A nanobody against an Hpt domain from Oxynema

The surface this nanobody came to cover, on an Hpt domain-containing protein from Oxynema, was mostly helical, with a short loop running through it. It mixed hydrophobic side chains with acidic and other polar ones. All structures and binding verdicts here were computed, and none was checked by experiment.

The target sequence was: MFDFERLEEISGGDLEFQREILEAFLEDSRETLVRVRQSWQSQDAGAIADGAHQIKGSSSNVGASSIQKIALELESQAKQGNLTDTLACIEGLEEQLDGVSLFIRERLSA

The starting nanobody was: EVQLVESGGGLVQAGGSLRLSCVASGITFGLGLMAWYRQPPGNERDWVATIFRDITAYADSVKGRFTVSRDNAKNTLYLQMNSLEPEDTATYYCWDFERKIWGQGTLVTVSS

Here is the predicted structure of the unmutated complex.
Amino acid sequence: MFDFERLEEISGGDLEFQREILEAFLEDSRETLVRVRQSWQSQDAGAIADGAHQIKGSSSNVGASSIQKIALELESQAKQGNLTDTLACIEGLEEQLDGVSLFIRERLSA
Amino acid sequence: EVQLVESGGGLVQAGGSLRLSCVASGITFGLGLMAWYRQPPGNERDWVATIFRDITAYADSVKGRFTVSRDNAKNTLYLQMNSLEPEDTATYYCWDFERKIWGQGTLVTVSS
């Protein structure tokens, strides 16, 4: 799910900072993914690719490597016009973001 | 040409203050992940502070004395350094996590 070396690097090991940046990442990514799903329903491949690009970039910054990989695939499929495969990527991202939410909650109880 | 350029270093007495700047050219910072590092003479480069949007973190050795901030309109990252100690002597670098580039560095010397 995460590149822990990356997360440690950007935070100096500060767990509160890690929680804060992951909460911001989760909020932004969920908002973007809502727009991406709407764009999928309207068959707007360009908007799907733009949203995927945004999630790919922000996930890279915080070390969310599983999300980064799915976002890269979603962006690639949308740029090629392969919208059949993009729904599976969108659903995979929704699932992975729920996993991030659980990870954050575990750190909050500590 | 894409560059990060640090400035504001110099010689200062212990207890003094300096403000470092890091200006980007050829790119726009936005709200991306940026950091300050420092390299004391003869030592490895150490993390100092990170900023992501409005969220900041600091190394324990500088917490309460240093403040990282940015002005996106000026495309500039700042490091305000107060209550400087001789142990803060180092070359200070800014780092762009997305582009994986360093600045050229600015030397800070704190005399006792």

The patch took in the target's helical Arg6, Glu9, Ile10, Ser11, Phe17, Glu20, Ile21, Ala24, Asn61 and Val62, with Gly12 and Asp14 in the loop. Numbering ran straight along each chain, without an antibody scheme. Every swap was made in the nanobody's framework or binding loops (the CDRs), and each variant was compared with the working design, the best so far. At first this was the starting nanobody, which the model could not place on the target with confidence.

The first variant changed arginine 53 to aspartate and isoleucine 55 to arginine, both in CDR2, where neither had a known contact. In this model, the pair appeared to leave the nanobody worse at binding. The pose stayed uncertain, so neither change of charge could be tied to a partner.

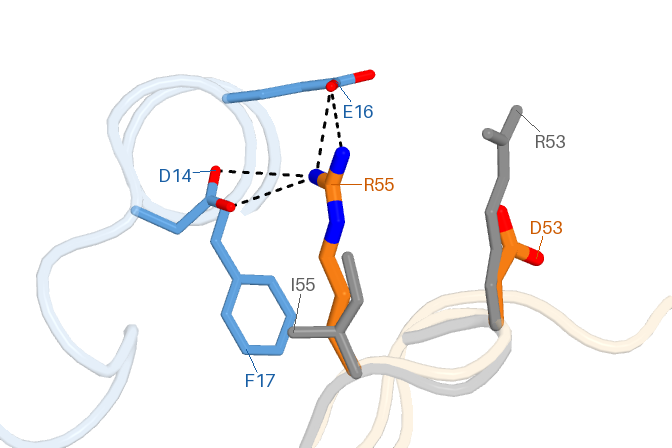
Isoleucine 55 to arginine and arginine 53 to aspartate near target Asp14, Glu16 and Phe17, with the old binder overlaid on the new pose (old side chains gray, new ones orange, target residues blue). Here and below, any dashes link polar atoms that lie close in one sampled model; only those that persist from model to model count as bonds in the text.

Next came leucine 33 to asparagine in CDR1 and threonine 56 to glutamine in CDR2, again with no established contacts. As a result of these swaps, predicted affinity was lost. No reliable pose emerged to show whether either new amide was responsible.

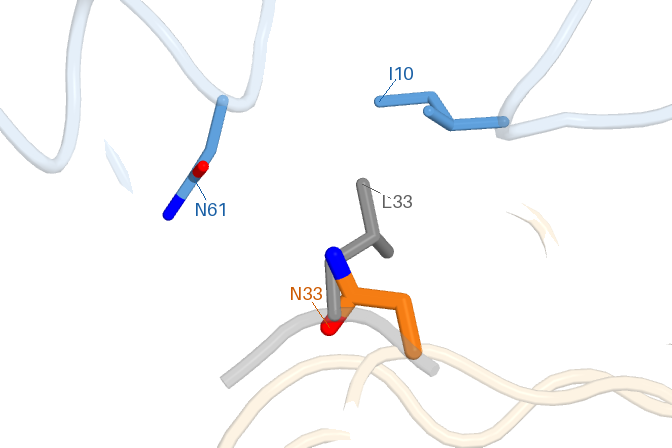
Leucine 33 to asparagine, with target Ile10 and Asn61.

Leucine 33 to tryptophan was paired with phenylalanine 97 to arginine in CDR3, neither old residue having a known partner. With these introduced, the predicted verdict for binding was impairment. One swap added bulk and the other charge, but the unresolved pose could not separate their effects.

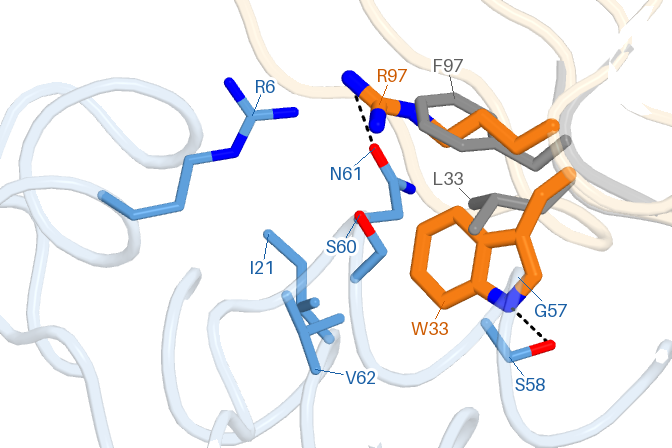
Phenylalanine 97 to arginine and leucine 33 to tryptophan, with the old binder overlaid on the new pose, near target Arg6, Ile21, Asn61 and Val62.

Another variant changed isoleucine 55 to asparagine and tryptophan 95 to tyrosine in CDR3, both without defined contacts. This sequence was predicted to bind with about unchanged tightness. Its placement remained doubtful, so the tie said little about what either position needed.

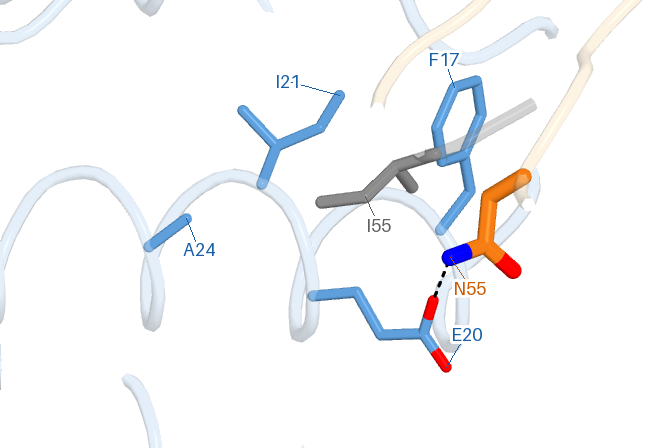
Isoleucine 55 to asparagine, with target Phe17, Glu20, Ile21 and Ala24.

Leucine 33 to tryptophan was then combined with alanine 57 to isoleucine in CDR2, where the old contacts were likewise unknown. According to the structural model, the pair decreased binding, and the pose was still unsettled. Both variants with Trp33 had fared worse, hinting that it was too bulky, though it was never tested alone.

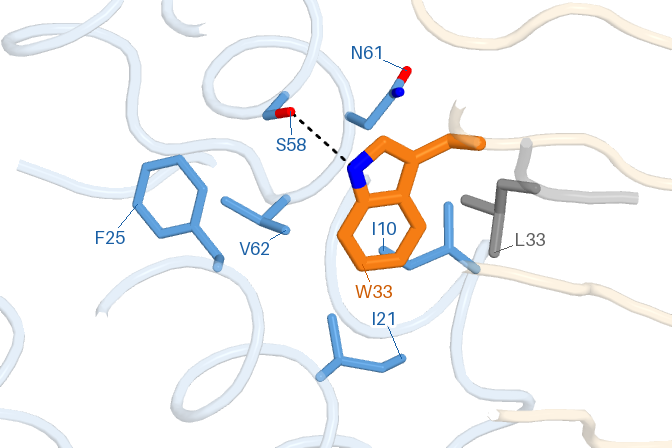
Leucine 33 to tryptophan, with target Ile10, Ile21, Phe25, Asn61 and Val62.

Threonine 56 to leucine was tried alone, at a position with no assigned partner. The predicted affinity was compromised. This time the loss belonged to one swap, although no dependable contacts were available to explain it.

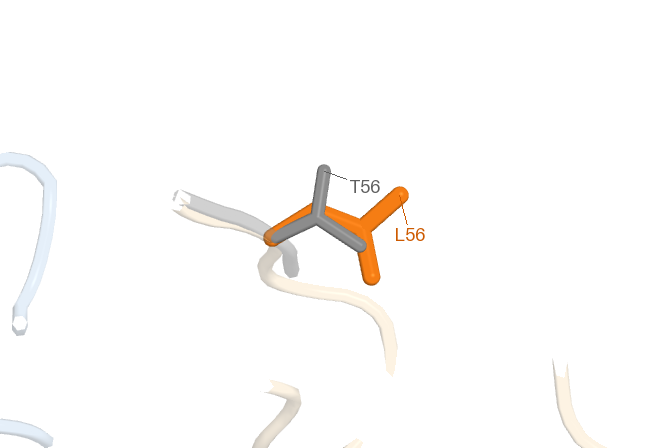
Threonine 56 to leucine, with the old binder overlaid on the new pose and no target residue near enough to draw.

Isoleucine 55 to glycine came with phenylalanine 97 to tyrosine, the old residues still having no known contacts. In this model, the swaps appeared to make the nanobody a poorer binder. Glycine removes a side chain and loosens a loop, while tyrosine adds a hydroxyl, but the uncertain pose left the cause open.

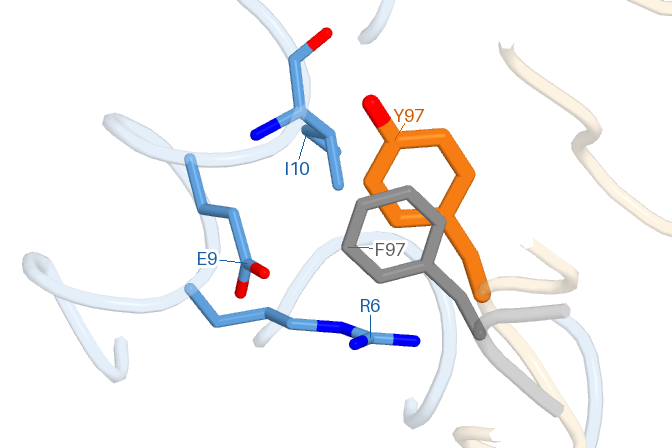
Phenylalanine 97 to tyrosine, with target Arg6, Glu9 and Ile10.

Phenylalanine 97 to leucine followed, shrinking a side chain whose surroundings were undefined. Predicted affinity was neither gained nor lost to any clear degree. The model did place this variant, with Leu97 against target Ile10 and its backbone hydrogen-bonded to target Asn61. A smaller hydrophobic residue seemed tolerable, but without a gain it was not kept.

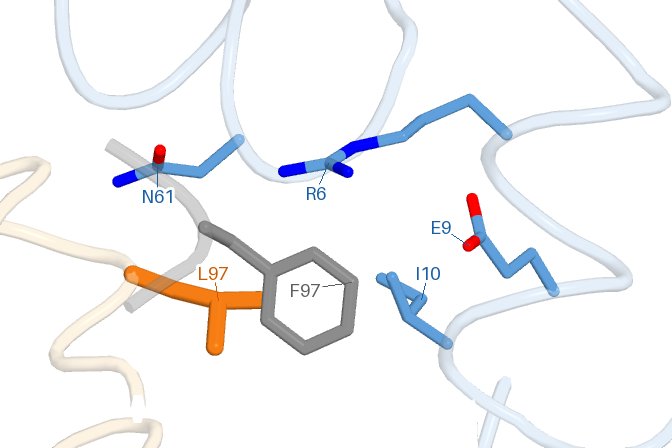
Phenylalanine 97 to leucine, with target Arg6, Glu9, Ile10 and Asn61.

Isoleucine 55 to arginine was next paired with phenylalanine 97 to valine, neither old residue having an established contact. With both introduced, the computed verdict was essentially no change. The pose was unreliable, so this was weak evidence that either swap suited the surface.

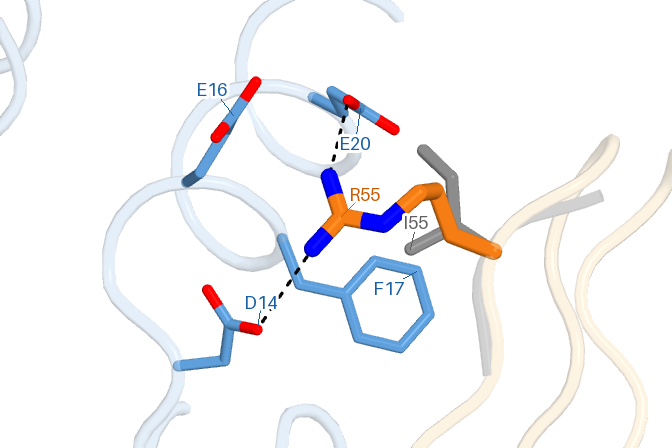
Isoleucine 55 to arginine, with the old binder overlaid on the new pose, near target Asp14, Glu16, Phe17 and Glu20.

Arginine 53 to tyrosine replaced a positive charge of unknown role with an aromatic ring. The sequence containing it was predicted to bind about as tightly as before. No trustworthy pose appeared, and the starting nanobody remained the working design.

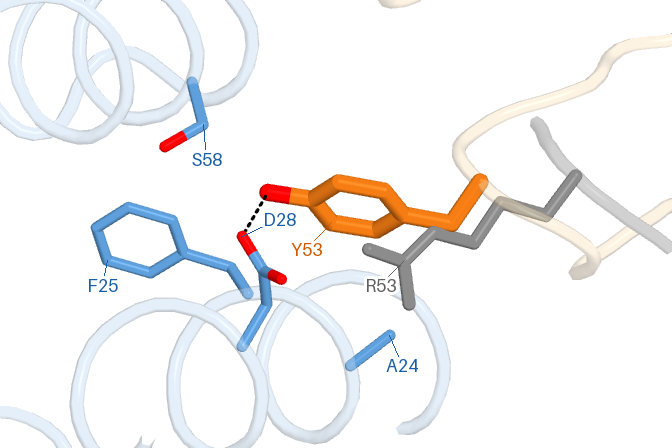
Arginine 53 to tyrosine, with target Ala24, Phe25, Asp28 and Ser58.

Alanine 57 to threonine enlarged a small side chain with no known partner. According to the structural model, it increased binding, and this variant became the working design. The pose was now well defined, with Thr57 resting against target Ser11, Asp14 and Phe17 and hydrogen-bonding to Asp14. Threonine carries a hydroxyl and a methyl group, which probably suited a spot where an acid lay beside an aromatic ring.

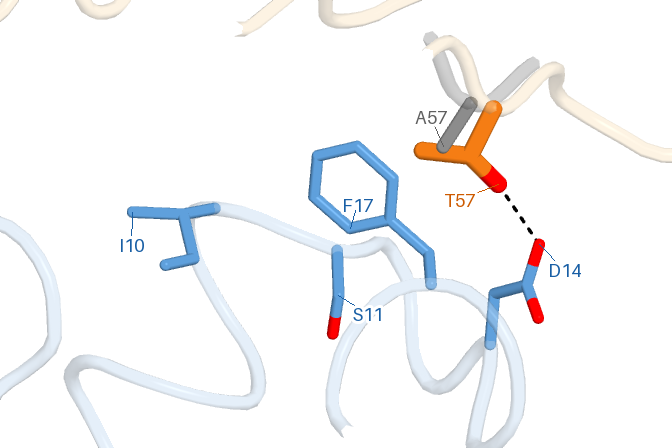
Alanine 57 to threonine, with target Ile10, Ser11, Asp14 and Phe17.

Leucine 33 to glutamine was then made along with threonine 57 to valine. Leu33 had lain against target Ile10, and Thr57 had made the contacts just described. Predicted affinity was severely compromised, and the model could no longer place the nanobody reliably. Valine has threonine's shape without its hydroxyl, so it could not keep the bond to target Asp14, but the polar Gln33 may have shared the blame.

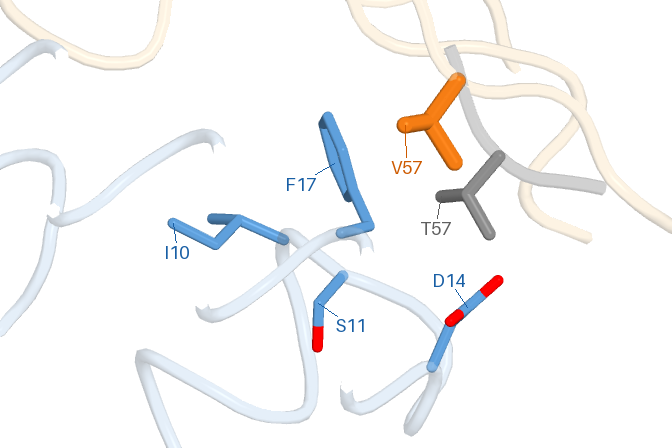
Threonine 57 to valine, with target Ile10, Ser11, Asp14 and Phe17.

Leucine 33 to serine, made alone, altered the same contact with target Ile10. In this model, it appeared to leave the nanobody worse at binding. Ser33 only grazed the isoleucine, probably being too short and polar to cover it. The earlier losses with asparagine, glutamine and tryptophan, though all in paired swaps, also fitted a preference for a medium-sized hydrophobic residue.

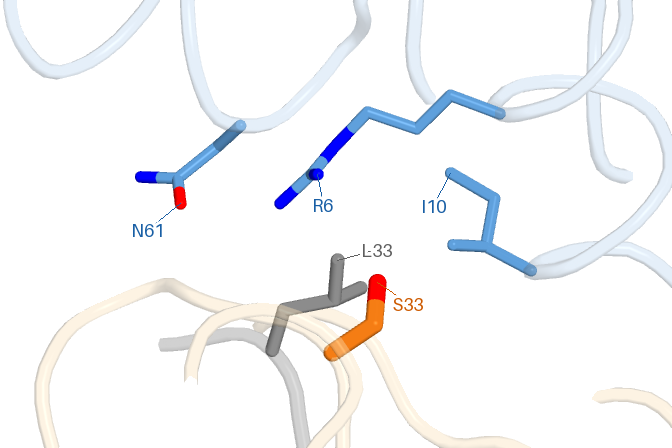
Leucine 33 to serine, with target Arg6, Ile10 and Asn61.

Arginine 53 to aspartate was now tried alone. In the working design, Arg53 formed a salt bridge with target Asp28. As a result of the swap, predicted affinity was gained, and Asp53 was carried forward. It made no lasting contact with the target, so the contacts did not explain the gain. Exposed salt bridges often contribute little, because water competes for both charges. The same swap had been part of a loss earlier, but with Arg55 present and Thr57 absent.

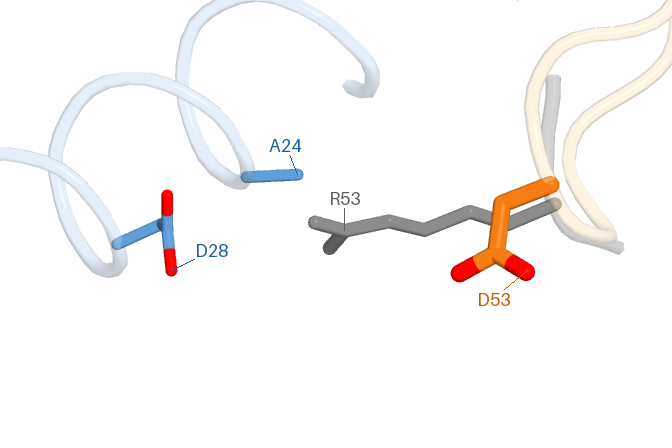
Arginine 53 to aspartate, with target Ala24 and Asp28.

In CDR3, phenylalanine 97 to tryptophan was combined with glutamate 98 to glutamine. Phe97 had rested on target Glu9 and Ile10, while Glu98 only brushed target Asn61. With these introduced, the predicted verdict was heavy impairment. The new residues touched the same partners, leaving the drop unexplained by contacts. The larger ring may have fitted poorly, or the lost charge may have mattered.

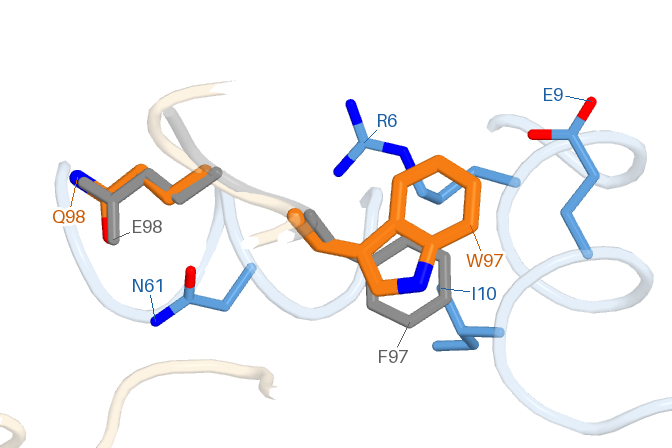
Phenylalanine 97 to tryptophan and glutamate 98 to glutamine, with target Arg6, Glu9, Ile10 and Asn61.

Phenylalanine 29 to serine in CDR1 came with lysine 100 to glutamate in CDR3. Neither old residue touched the target consistently. The sequence containing both was predicted to bind more tightly and became the working design. The new residues made no steady contact either, and the nanobody's Ile55 lost its packing on target Ile21. Any benefit was presumably indirect, perhaps through loop shape, and could not be assigned to one swap.

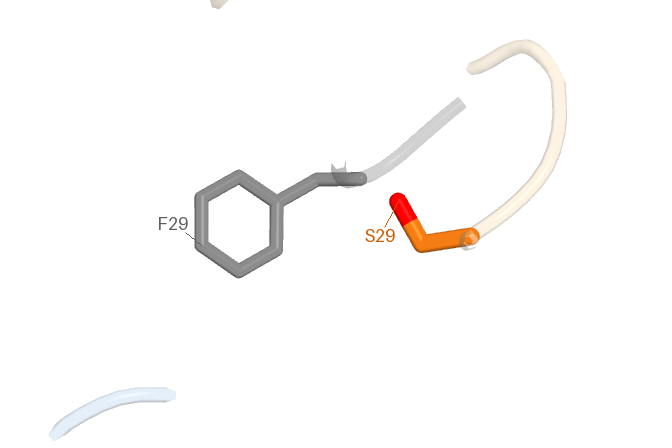
Phenylalanine 29 to serine, with no target residue near enough to draw.

Glycine 32 to glutamate in CDR1 was paired with phenylalanine 52 to methionine in CDR2. Gly32 had no stable contact, and Phe52 sat against target Ile21. According to the structural model, the pair increased binding, and both were kept. Met52 reached target Val62 as well as Ile21, Glu32 lightly touched target Asn61, and the nanobody's Ile55 regained its contact with target Ile21. Flexible methionine may have fitted this hydrophobic patch better than a rigid ring, though its effect was not isolated.

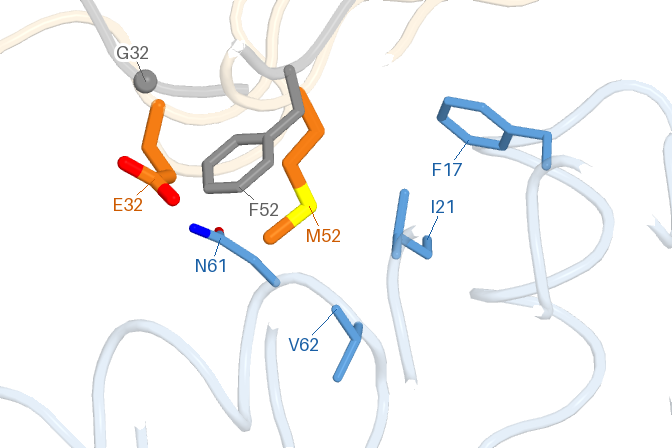
Phenylalanine 52 to methionine and glycine 32 to glutamate, with target Phe17, Ile21, Asn61 and Val62.

Isoleucine 55 to valine was then joined by threonine 57 to arginine. Ile55 had lain across target Phe17, Glu20 and Ile21, and Thr57 against target Ser11, Phe17 and its hydrogen-bond partner Asp14. Predicted affinity was badly compromised, and the pose became uncertain. Arginine might seem a natural match for an aspartate, but it was perhaps too long for this spot, and the shorter valine may also have given up packing.

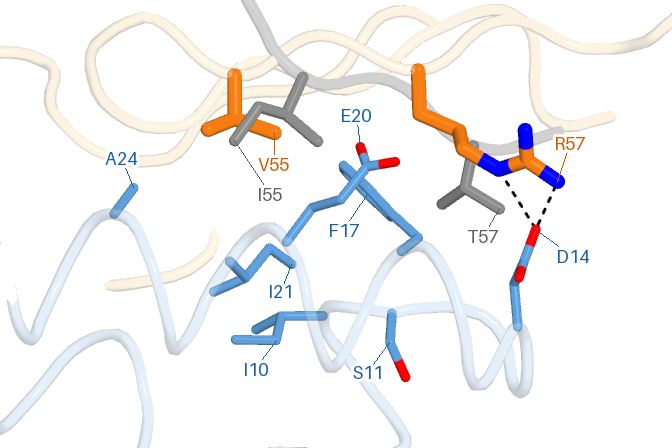
Threonine 57 to arginine and isoleucine 55 to valine, with target Ser11, Asp14, Phe17, Glu20 and Ile21.

Threonine 50 to glutamate in CDR2 was combined with phenylalanine 97 to aspartate. Thr50 had hydrogen-bonded to the backbone of target Ile10 and packed against Ile10 and Phe17, while Phe97 covered target Glu9 and Ile10. In this model, the swaps appeared to leave the nanobody far worse at binding. It took a different pose, with neither acid holding a contact. Burying charge against hydrophobic residues is costly, and target Glu9 may also have repelled Asp97.

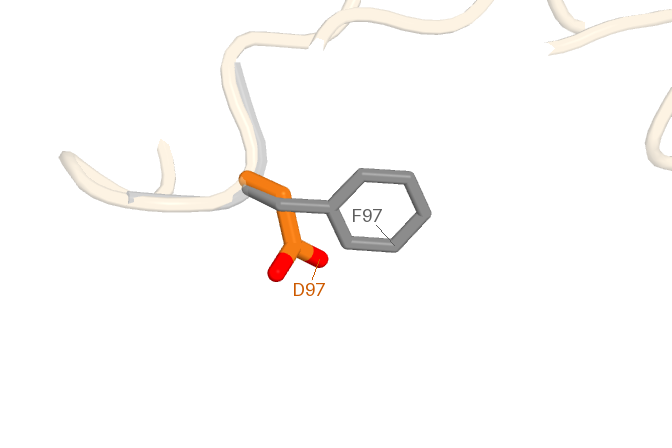
Phenylalanine 97 to aspartate, with the old binder overlaid on the new pose and no target residue near enough to draw.

The best design overall therefore carried Ser29, Glu32, Met52, Asp53, Thr57 and Glu100. It had a confidently modelled interface and was predicted to bind far better than the starting nanobody.

Its sequence was: EVQLVESGGGLVQAGGSLRLSCVASGITSGLELMAWYRQPPGNERDWVATIMDDITTYADSVKGRFTVSRDNAKNTLYLQMNSLEPEDTATYYCWDFEREIWGQGTLVTVSS

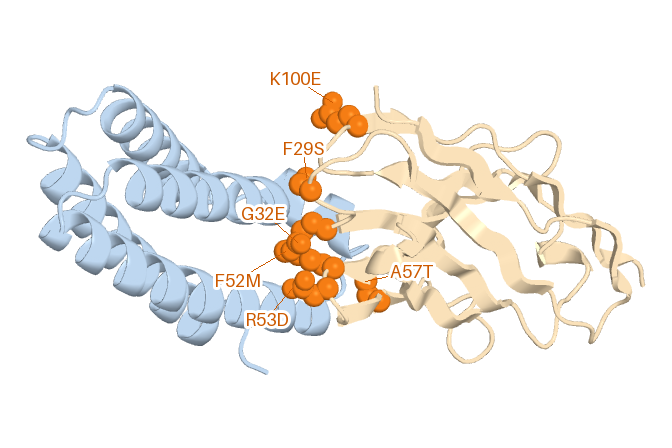
The whole final complex, with the target pale blue, the binder pale orange and side chains that differ from the start as orange spheres.

The predictions favored a mostly hydrophobic interface with a few well-placed hydroxyls. Target Ile10 was enclosed by the nanobody's Leu33, Thr50 and Phe97, with Thr50 also bonding to its backbone. Nanobody Met52 and Ile55 shared the patch formed by target Phe17, Ile21 and Val62, while framework Trp47, never varied, lay over target Ser11 and Gly12. The clearest single lesson was threonine at nanobody position 57, compact enough to pack on target Phe17 while hydrogen-bonding to Asp14.

In the nanobody, the predictions thus favored keeping threonines at 50 and 57, medium-sized aliphatic residues at 33 and 55, a flexible hydrophobic residue at 52, and phenylalanine or possibly leucine at 97. They weighed against a small polar residue at 33 and leucine at 56 and, on the weaker evidence of paired swaps, against tryptophan at 33 or 97 and charge at 50, 57 or 97. The salt bridge to target Asp28 appeared dispensable.